A nanobody against a DUF4180 protein, edit by edit

The starting design was a 126-residue nanobody set against a largely helical face of its target, a DUF4180 domain-containing protein from Bacteroidota. All structures and outcomes here were computed rather than measured, so real binding may differ.

Target: MQIKAHKVQNKEIAEIVSDEIILKTKDDALDLMGSLYYQGFEKIILHEKDISPSFFDLKSGFAGEVLQKFSNYRMQLAIVGDFEKYTSKALRDFIYECNKGKLVNFVSSVSFAID

Starting design: EVQLVESGGGLVQPGGSLRLSCAASGRPISSFIVAWYRQAPGKGRELVAGIAIVGLLFYADSVKGRFTISRDNAKNTLYLQMNSLRPEDTAVYYCAADDLGSTPGVRTARLDLDYWGQGTLVTVSS

This is the structural model for those sequences.
Amino acid sequence: MQIKAHKVQNKEIAEIVSDEIILKTKDDALDLMGSLYYQGFEKIILHEKDISPSFFDLKSGFAGEVLQKFSNYRMQLAIVGDFEKYTSKALRDFIYECNKGKLVNFVSSVSFAID
Amino acid sequence: EVQLVESGGGLVQPGGSLRLSCAASGRPISSFIVAWYRQAPGKGRELVAGIAIVGLLFYADSVKGRFTISRDNAKNTLYLQMNSLRPEDTAVYYCAADDLGSTPGVRTARLDLDYWGQGTLVTVSS
Repeated sequence: MQIKAHKVQNKEIAEIVSDEIILKTKDDALDLMGSLYYQGFEKIILHEKDISPSFFDLKSGFAGEVLQKFSNYRMQLAIVGDFEKYTSKALRDFIYECNKGKLVNFVSSVSFAID
Repeated sequence: EVQLVESGGGLVQPGGSLRLSCAASGRPISSFIVAWYRQAPGKGRELVAGIAIVGLLFYADSVKGRFTISRDNAKNTLYLQMNSLRPEDTAVYYCAADDLGSTPGVRTARLDLDYWGQGTLVTVSS
């Protein structure tokens, strides 16, 4: 796992670069968020391919717990990937509602994630 | 209640080595993000190194390659091995812990860790 730092308008942003799934469980997410929080990052960019598929199964509760912790720590999250491939109405509605805010966003590219 | 007690500080020459220990009591250190912070005279506290709950290690750029953080869960102790010490490493070193998983609500300030030790002084001088 490598951290690619971006600094935009005095905001420190961490893009996680990996060849492996790095968010297998909610505890992995908390560890990553906590370590980056204490390193001074305010926003984390993850790539969809590096996140366990169970995150995108809303019945698992994985996404909800992760988002709650990011909210509690006032950390922003962007997930970069191809979300058009998902057919679940619940997941599509969830992504749509998240994208209305600034806490968690689902975007198609890193350039959109750093804006 | 959770208590953190640092030890191992002292006077050391530049280029020397020192090992700090932080003995925890009350709860297992494996249930926290644990870290070393330091505060030089007249400066704010700064992160030195940390271990997240499942073992992710992180270091300040200024100490990478010279300092090694570790923990011994059986002894409930956090360590900081400091090699190639420099005068600018002179500071009070603090052990700190944060319980990410059990604290509800929105944090009001960044770096608001739950528990802190009293500190141990490290002086690097000729």

Numbering runs sequentially along each chain, not by an antibody scheme. The binder's CDR2 loop lay along target Asp31, Leu32, Ser35 and Gln39, while CDR1 touched target Gly34 and Tyr38. The long CDR3 spread over target Tyr37, Tyr38 and Tyr73. Each step edited the best design so far, called the incumbent.

Against the starting design, R107W was predicted to make a far poorer binder. In CDR3, Arg107 had rested against target Tyr73 and hydrogen-bonded to it. A rigid tryptophan may fit badly where a flexible arginine lay, but the variant could not be placed reliably, so its contacts were unknown.

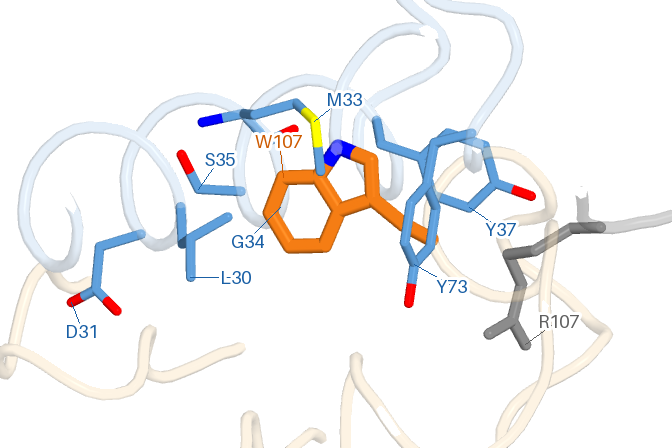
R107W overlaid on the earlier pose near target Tyr37 and Tyr73, with the old side chain gray, the new one orange and target residues blue. These views use one predicted model apiece and draw its polar contacts as dashes; a bond that most other predictions lack is treated as absent in the text.

After R110T, the binder was expected to bind far more loosely. Arg110 of CDR3 had lain against target Tyr37 and hydrogen-bonded to the backbone of Tyr37 and Phe41. No dependable pose emerged, but threonine was presumably too short to reach those atoms.

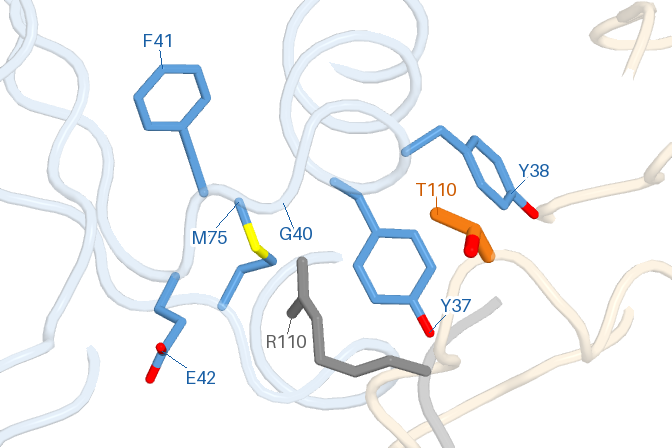
R110T on the earlier pose, near target Tyr37, Gly40 and Phe41.

In a word, the prediction for R107L was worse. Leucine offered a hydrophobic surface but no side-chain hydrogen bond to target Tyr73. That loss may have mattered, although the variant's placement was too uncertain to tell.

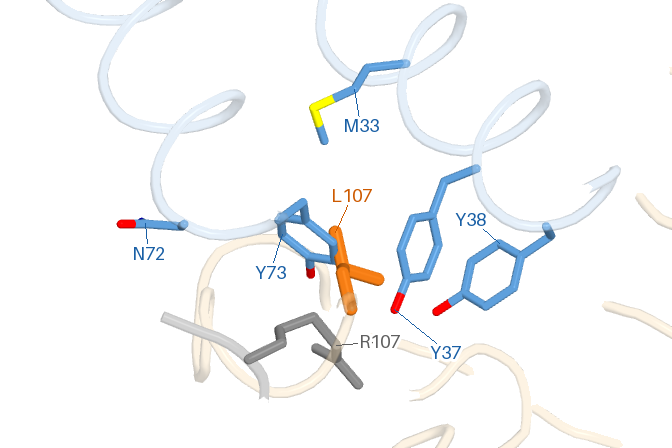
R107L on the earlier pose, near target Tyr37, Asn72 and Tyr73.

Compared with the incumbent, F58R was predicted to bind far less well. Phe58 of CDR2 had covered target Ser35 and Gln39. Trading its flat ring for a charge that prefers water plausibly spoiled that fit, though the new arrangement was unresolved.

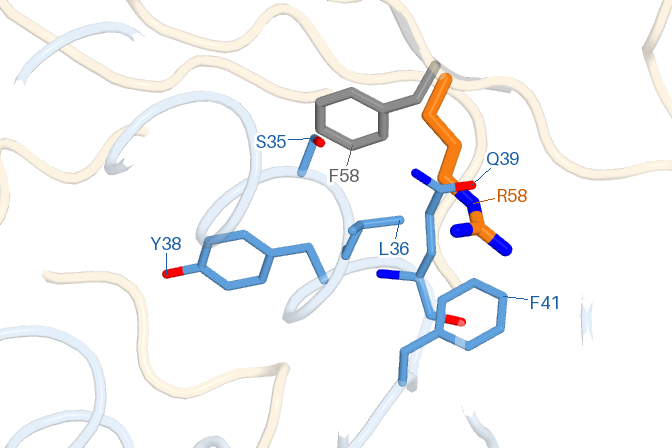
F58R on the earlier pose, near target Ser35, Tyr38 and Gln39.

With R110N, binding was expected to be much weaker, and no trustworthy pose was found. Asparagine can donate hydrogen bonds, as threonine can, so the target backbone at Tyr37 and Phe41 seemed to need arginine's reach or charge beyond mere polarity.

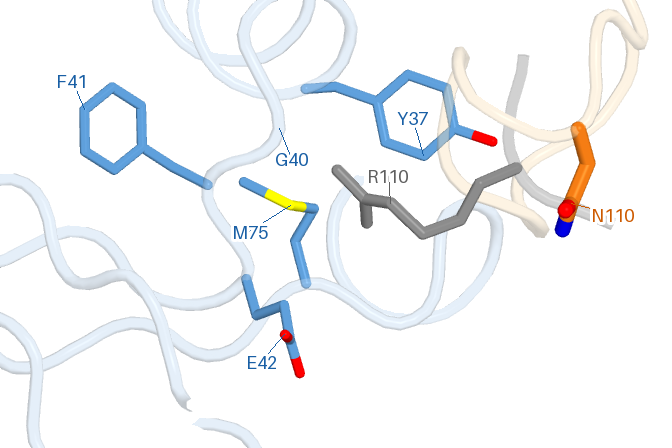
R110N on the earlier pose, near target Tyr37, Phe41 and Glu42.

The computed verdict on L56D was worse. Leu56 of CDR2 had leaned on target Leu32 and Ser35. The aspartate's position was uncertain, but its negative charge may have been unwelcome near target Asp31. The starting design remained the incumbent.

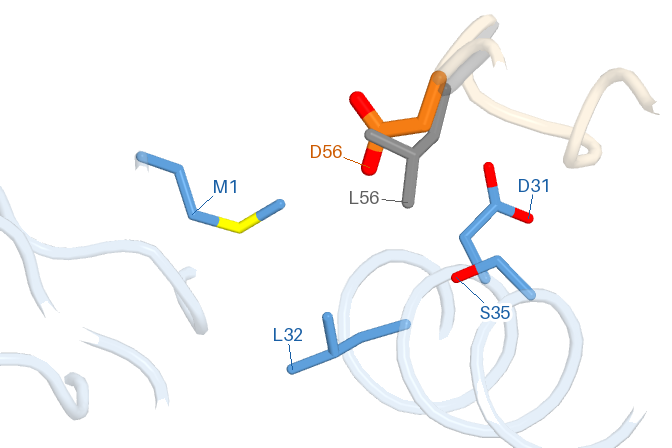
L56D on the earlier pose, near target Asp31, Leu32 and Ser35.

Against the incumbent, A109S was predicted to make a far better binder, and it was carried forward. Ala109 of CDR3 had only grazed target Tyr37, whereas serine formed a hydrogen bond with it involving the backbone. Binder Arg110 gained contact with target Gly40, suggesting a better-seated loop. Elsewhere, binder Ile53 replaced Ala52 in resting against target Asp31, while binder Ile33 and Leu56 lost touch with target Tyr38 and Ser35, respectively.

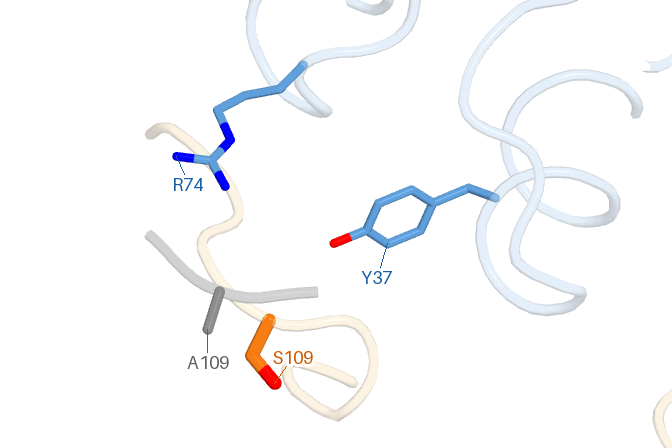
A109S beside target Tyr37 and Arg74.

After I53N, the binder was predicted to bind about as before, and the edit was not kept. This CDR2 position stopped pressing against target Asp31 but retained its backbone hydrogen bond there, suggesting that the side chain contributed little at this stage.

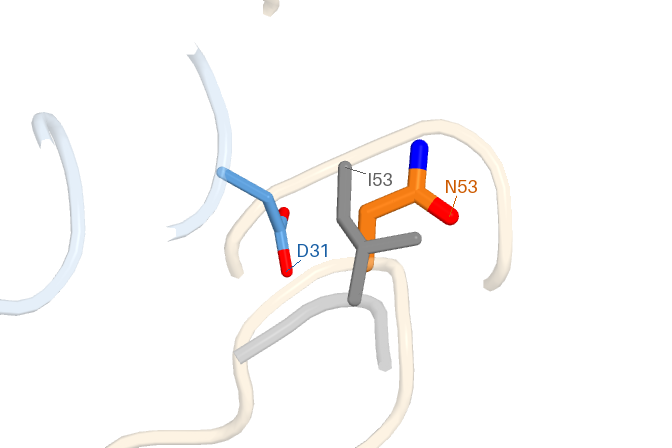
I53N beside target Asp31.

Summed up in a word, G101R was modelled as better, and it joined the incumbent. Gly101 of CDR3 had made backbone hydrogen bonds to target Lys69 and Tyr73. Arginine instead reached target Asp27 and Asp31 and formed salt bridges with both. This charge pairing apparently outweighed the loss of backbone hydrogen bonds from binder Ile53 and Val54 to target Asp31. Binder Thr103 also picked up a backbone hydrogen bond to target Lys69.

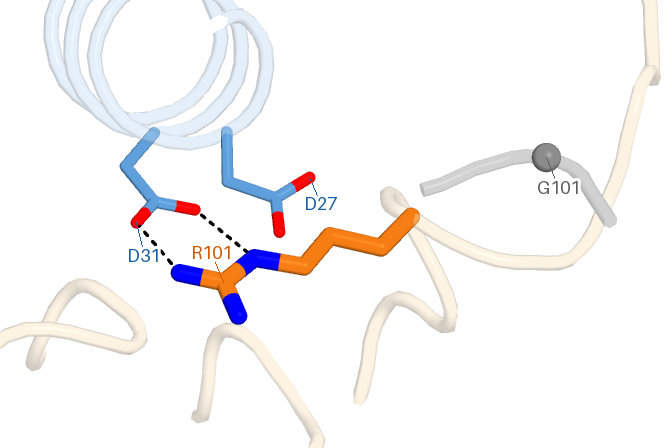
G101R beside target Asp27 and Asp31, with the old binder overlaid on the new pose.

Relative to the incumbent, L56S was predicted to leave binding about unchanged, so leucine stayed. By then binder Leu56 touched only target Met1, and serine made no lasting contact. This tolerance hinted that aspartate's charge had been the earlier problem, though the two edits were made in different backgrounds.

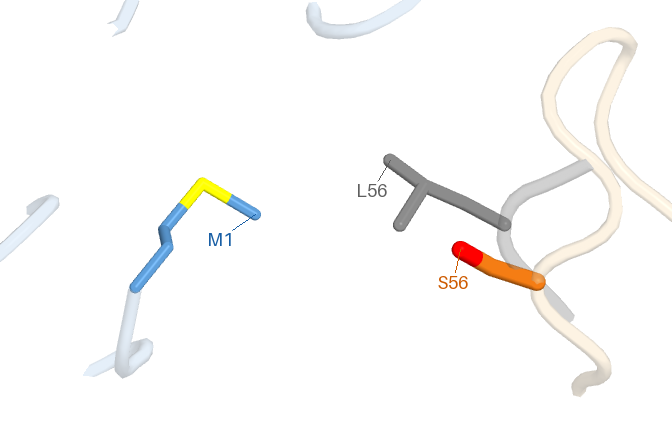
L56S beside target Met1.

After I33L, the binder was predicted to bind more tightly, and the edit was retained. This CDR1 residue sat against target Gly34 and Tyr38 both before and after. Binder Ile53 and Val54 regained their backbone hydrogen bonds to target Asp31, while binder Arg101 lost its salt bridge to that residue. Leucine branches farther from the backbone than isoleucine, which may have let the neighbouring CDR2 settle.

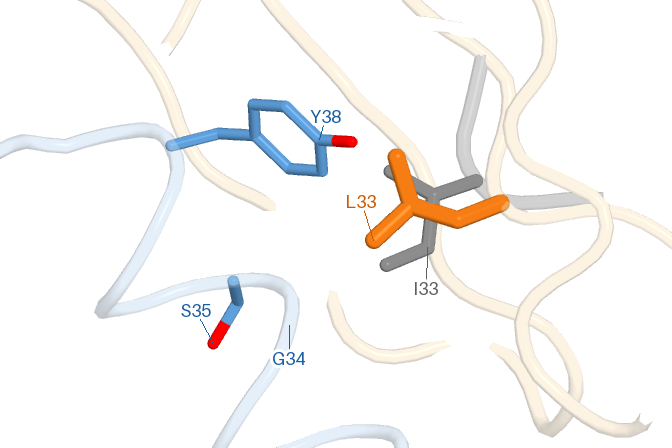
I33L beside target Gly34, Ser35 and Tyr38.

The prediction for R107Y was, in short, far worse. Binder Arg107 had by then lain against target Tyr73, with backbone hydrogen bonds to target Asn72 and Arg74. Tyrosine kept the Tyr73 and Asn72 contacts and added target Tyr37, but lost the Arg74 bond. Binder Phe58 and Asp98 also lost packing against target Tyr38 and Tyr73, respectively. As with tryptophan and leucine, arginine's charge or slender flexibility may have been missed.

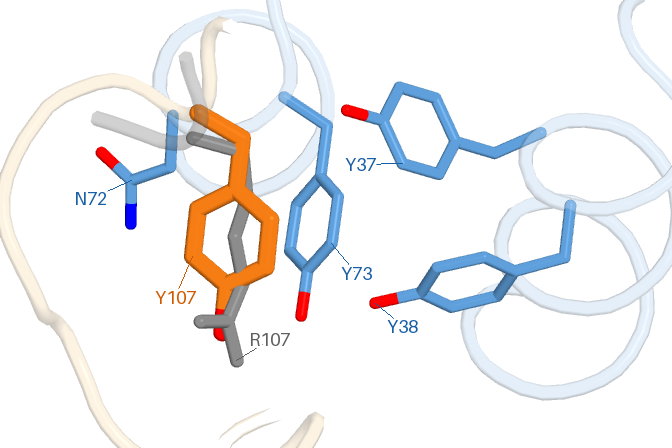
R107Y beside target Tyr37, Tyr38, Asn72 and Tyr73.

Against the incumbent, A52G was predicted to give a better binder, and it was adopted. Ala52 of CDR2 had rested on target Asp31, which glycine scarcely brushed, and binder Phe58 lost contact with target Tyr38. These contacts did not explain the gain, though glycine may have given the loop room to relax.

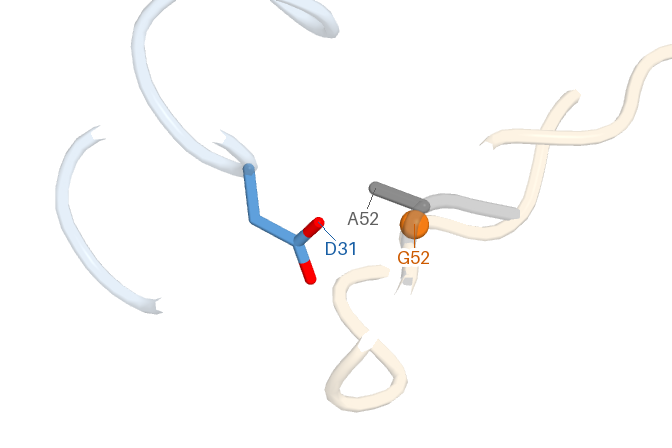
A52G beside target Asp31.

Following P104T, binding was expected to stay much the same, and proline was kept. Pro104 of CDR3 had only skimmed target Asn72, and threonine found no steady partner. Binder Arg107 gained hydrogen bonds to target Tyr38 and Tyr73 while binder Val106 left target Arg74, with no evident net benefit.

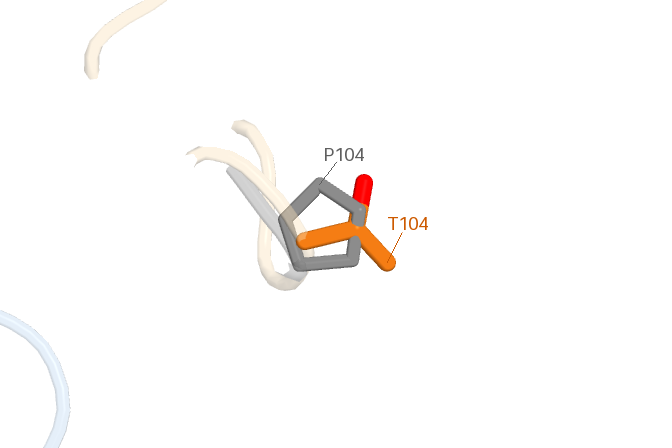
P104T, with no target residue near enough to draw.

The computed verdict on V54Y was much worse. Val54 of CDR2 had nestled against target Asp27 and Asp31. Tyrosine kept the packing and backbone hydrogen bond at Asp31 but lost Asp27, and binder Ile53 came away from target Asp27 and Leu30. The large ring probably displaced this part of the loop, and a new contact between binder Leu100 and target Gly34 did not compensate.

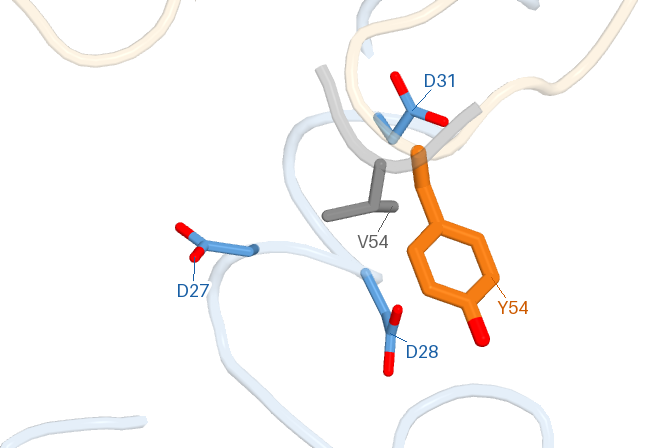
V54Y beside target Asp27, Asp28 and Asp31.

The best design overall carried I33L+A52G+G101R+A109S. It was predicted to bind far better than the start, with a confidently modelled interface.

Final design: EVQLVESGGGLVQPGGSLRLSCAASGRPISSFLVAWYRQAPGKGRELVAGIGIVGLLFYADSVKGRFTISRDNAKNTLYLQMNSLRPEDTAVYYCAADDLRSTPGVRTSRLDLDYWGQGTLVTVSS

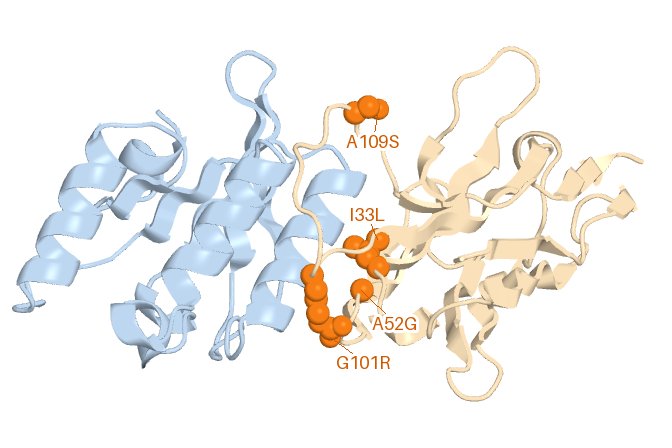
The final complex, with the target pale blue, the binder pale orange and side chains that differ from the start as orange spheres.

The predictions favored a binder whose CDR3 engaged target Tyr37, Tyr38 and Tyr73 through both packing and hydrogen bonds. On the binder, that meant arginine at 107 and 110 and a small, polar serine at 109, alongside Asp98, Leu100 and Leu113, which were never varied. Target Gly34 and Tyr38 suited leucine at binder position 33, and target Ser35 and Gln39 suited phenylalanine at 58. Near the target's acidic Asp27 and Asp31, the preferred binder had a positive charge at 101 and a compact CDR2, with Gly52 and Val54, close enough for backbone hydrogen bonds.

Binder positions 53 and 104 tolerated the polar replacements tried, as 56 tolerated serine. The predictions argued against aromatic or hydrophobic replacements at 107, short polar side chains at 110, arginine at 58, a negative charge at 56 and a bulky ring at 54.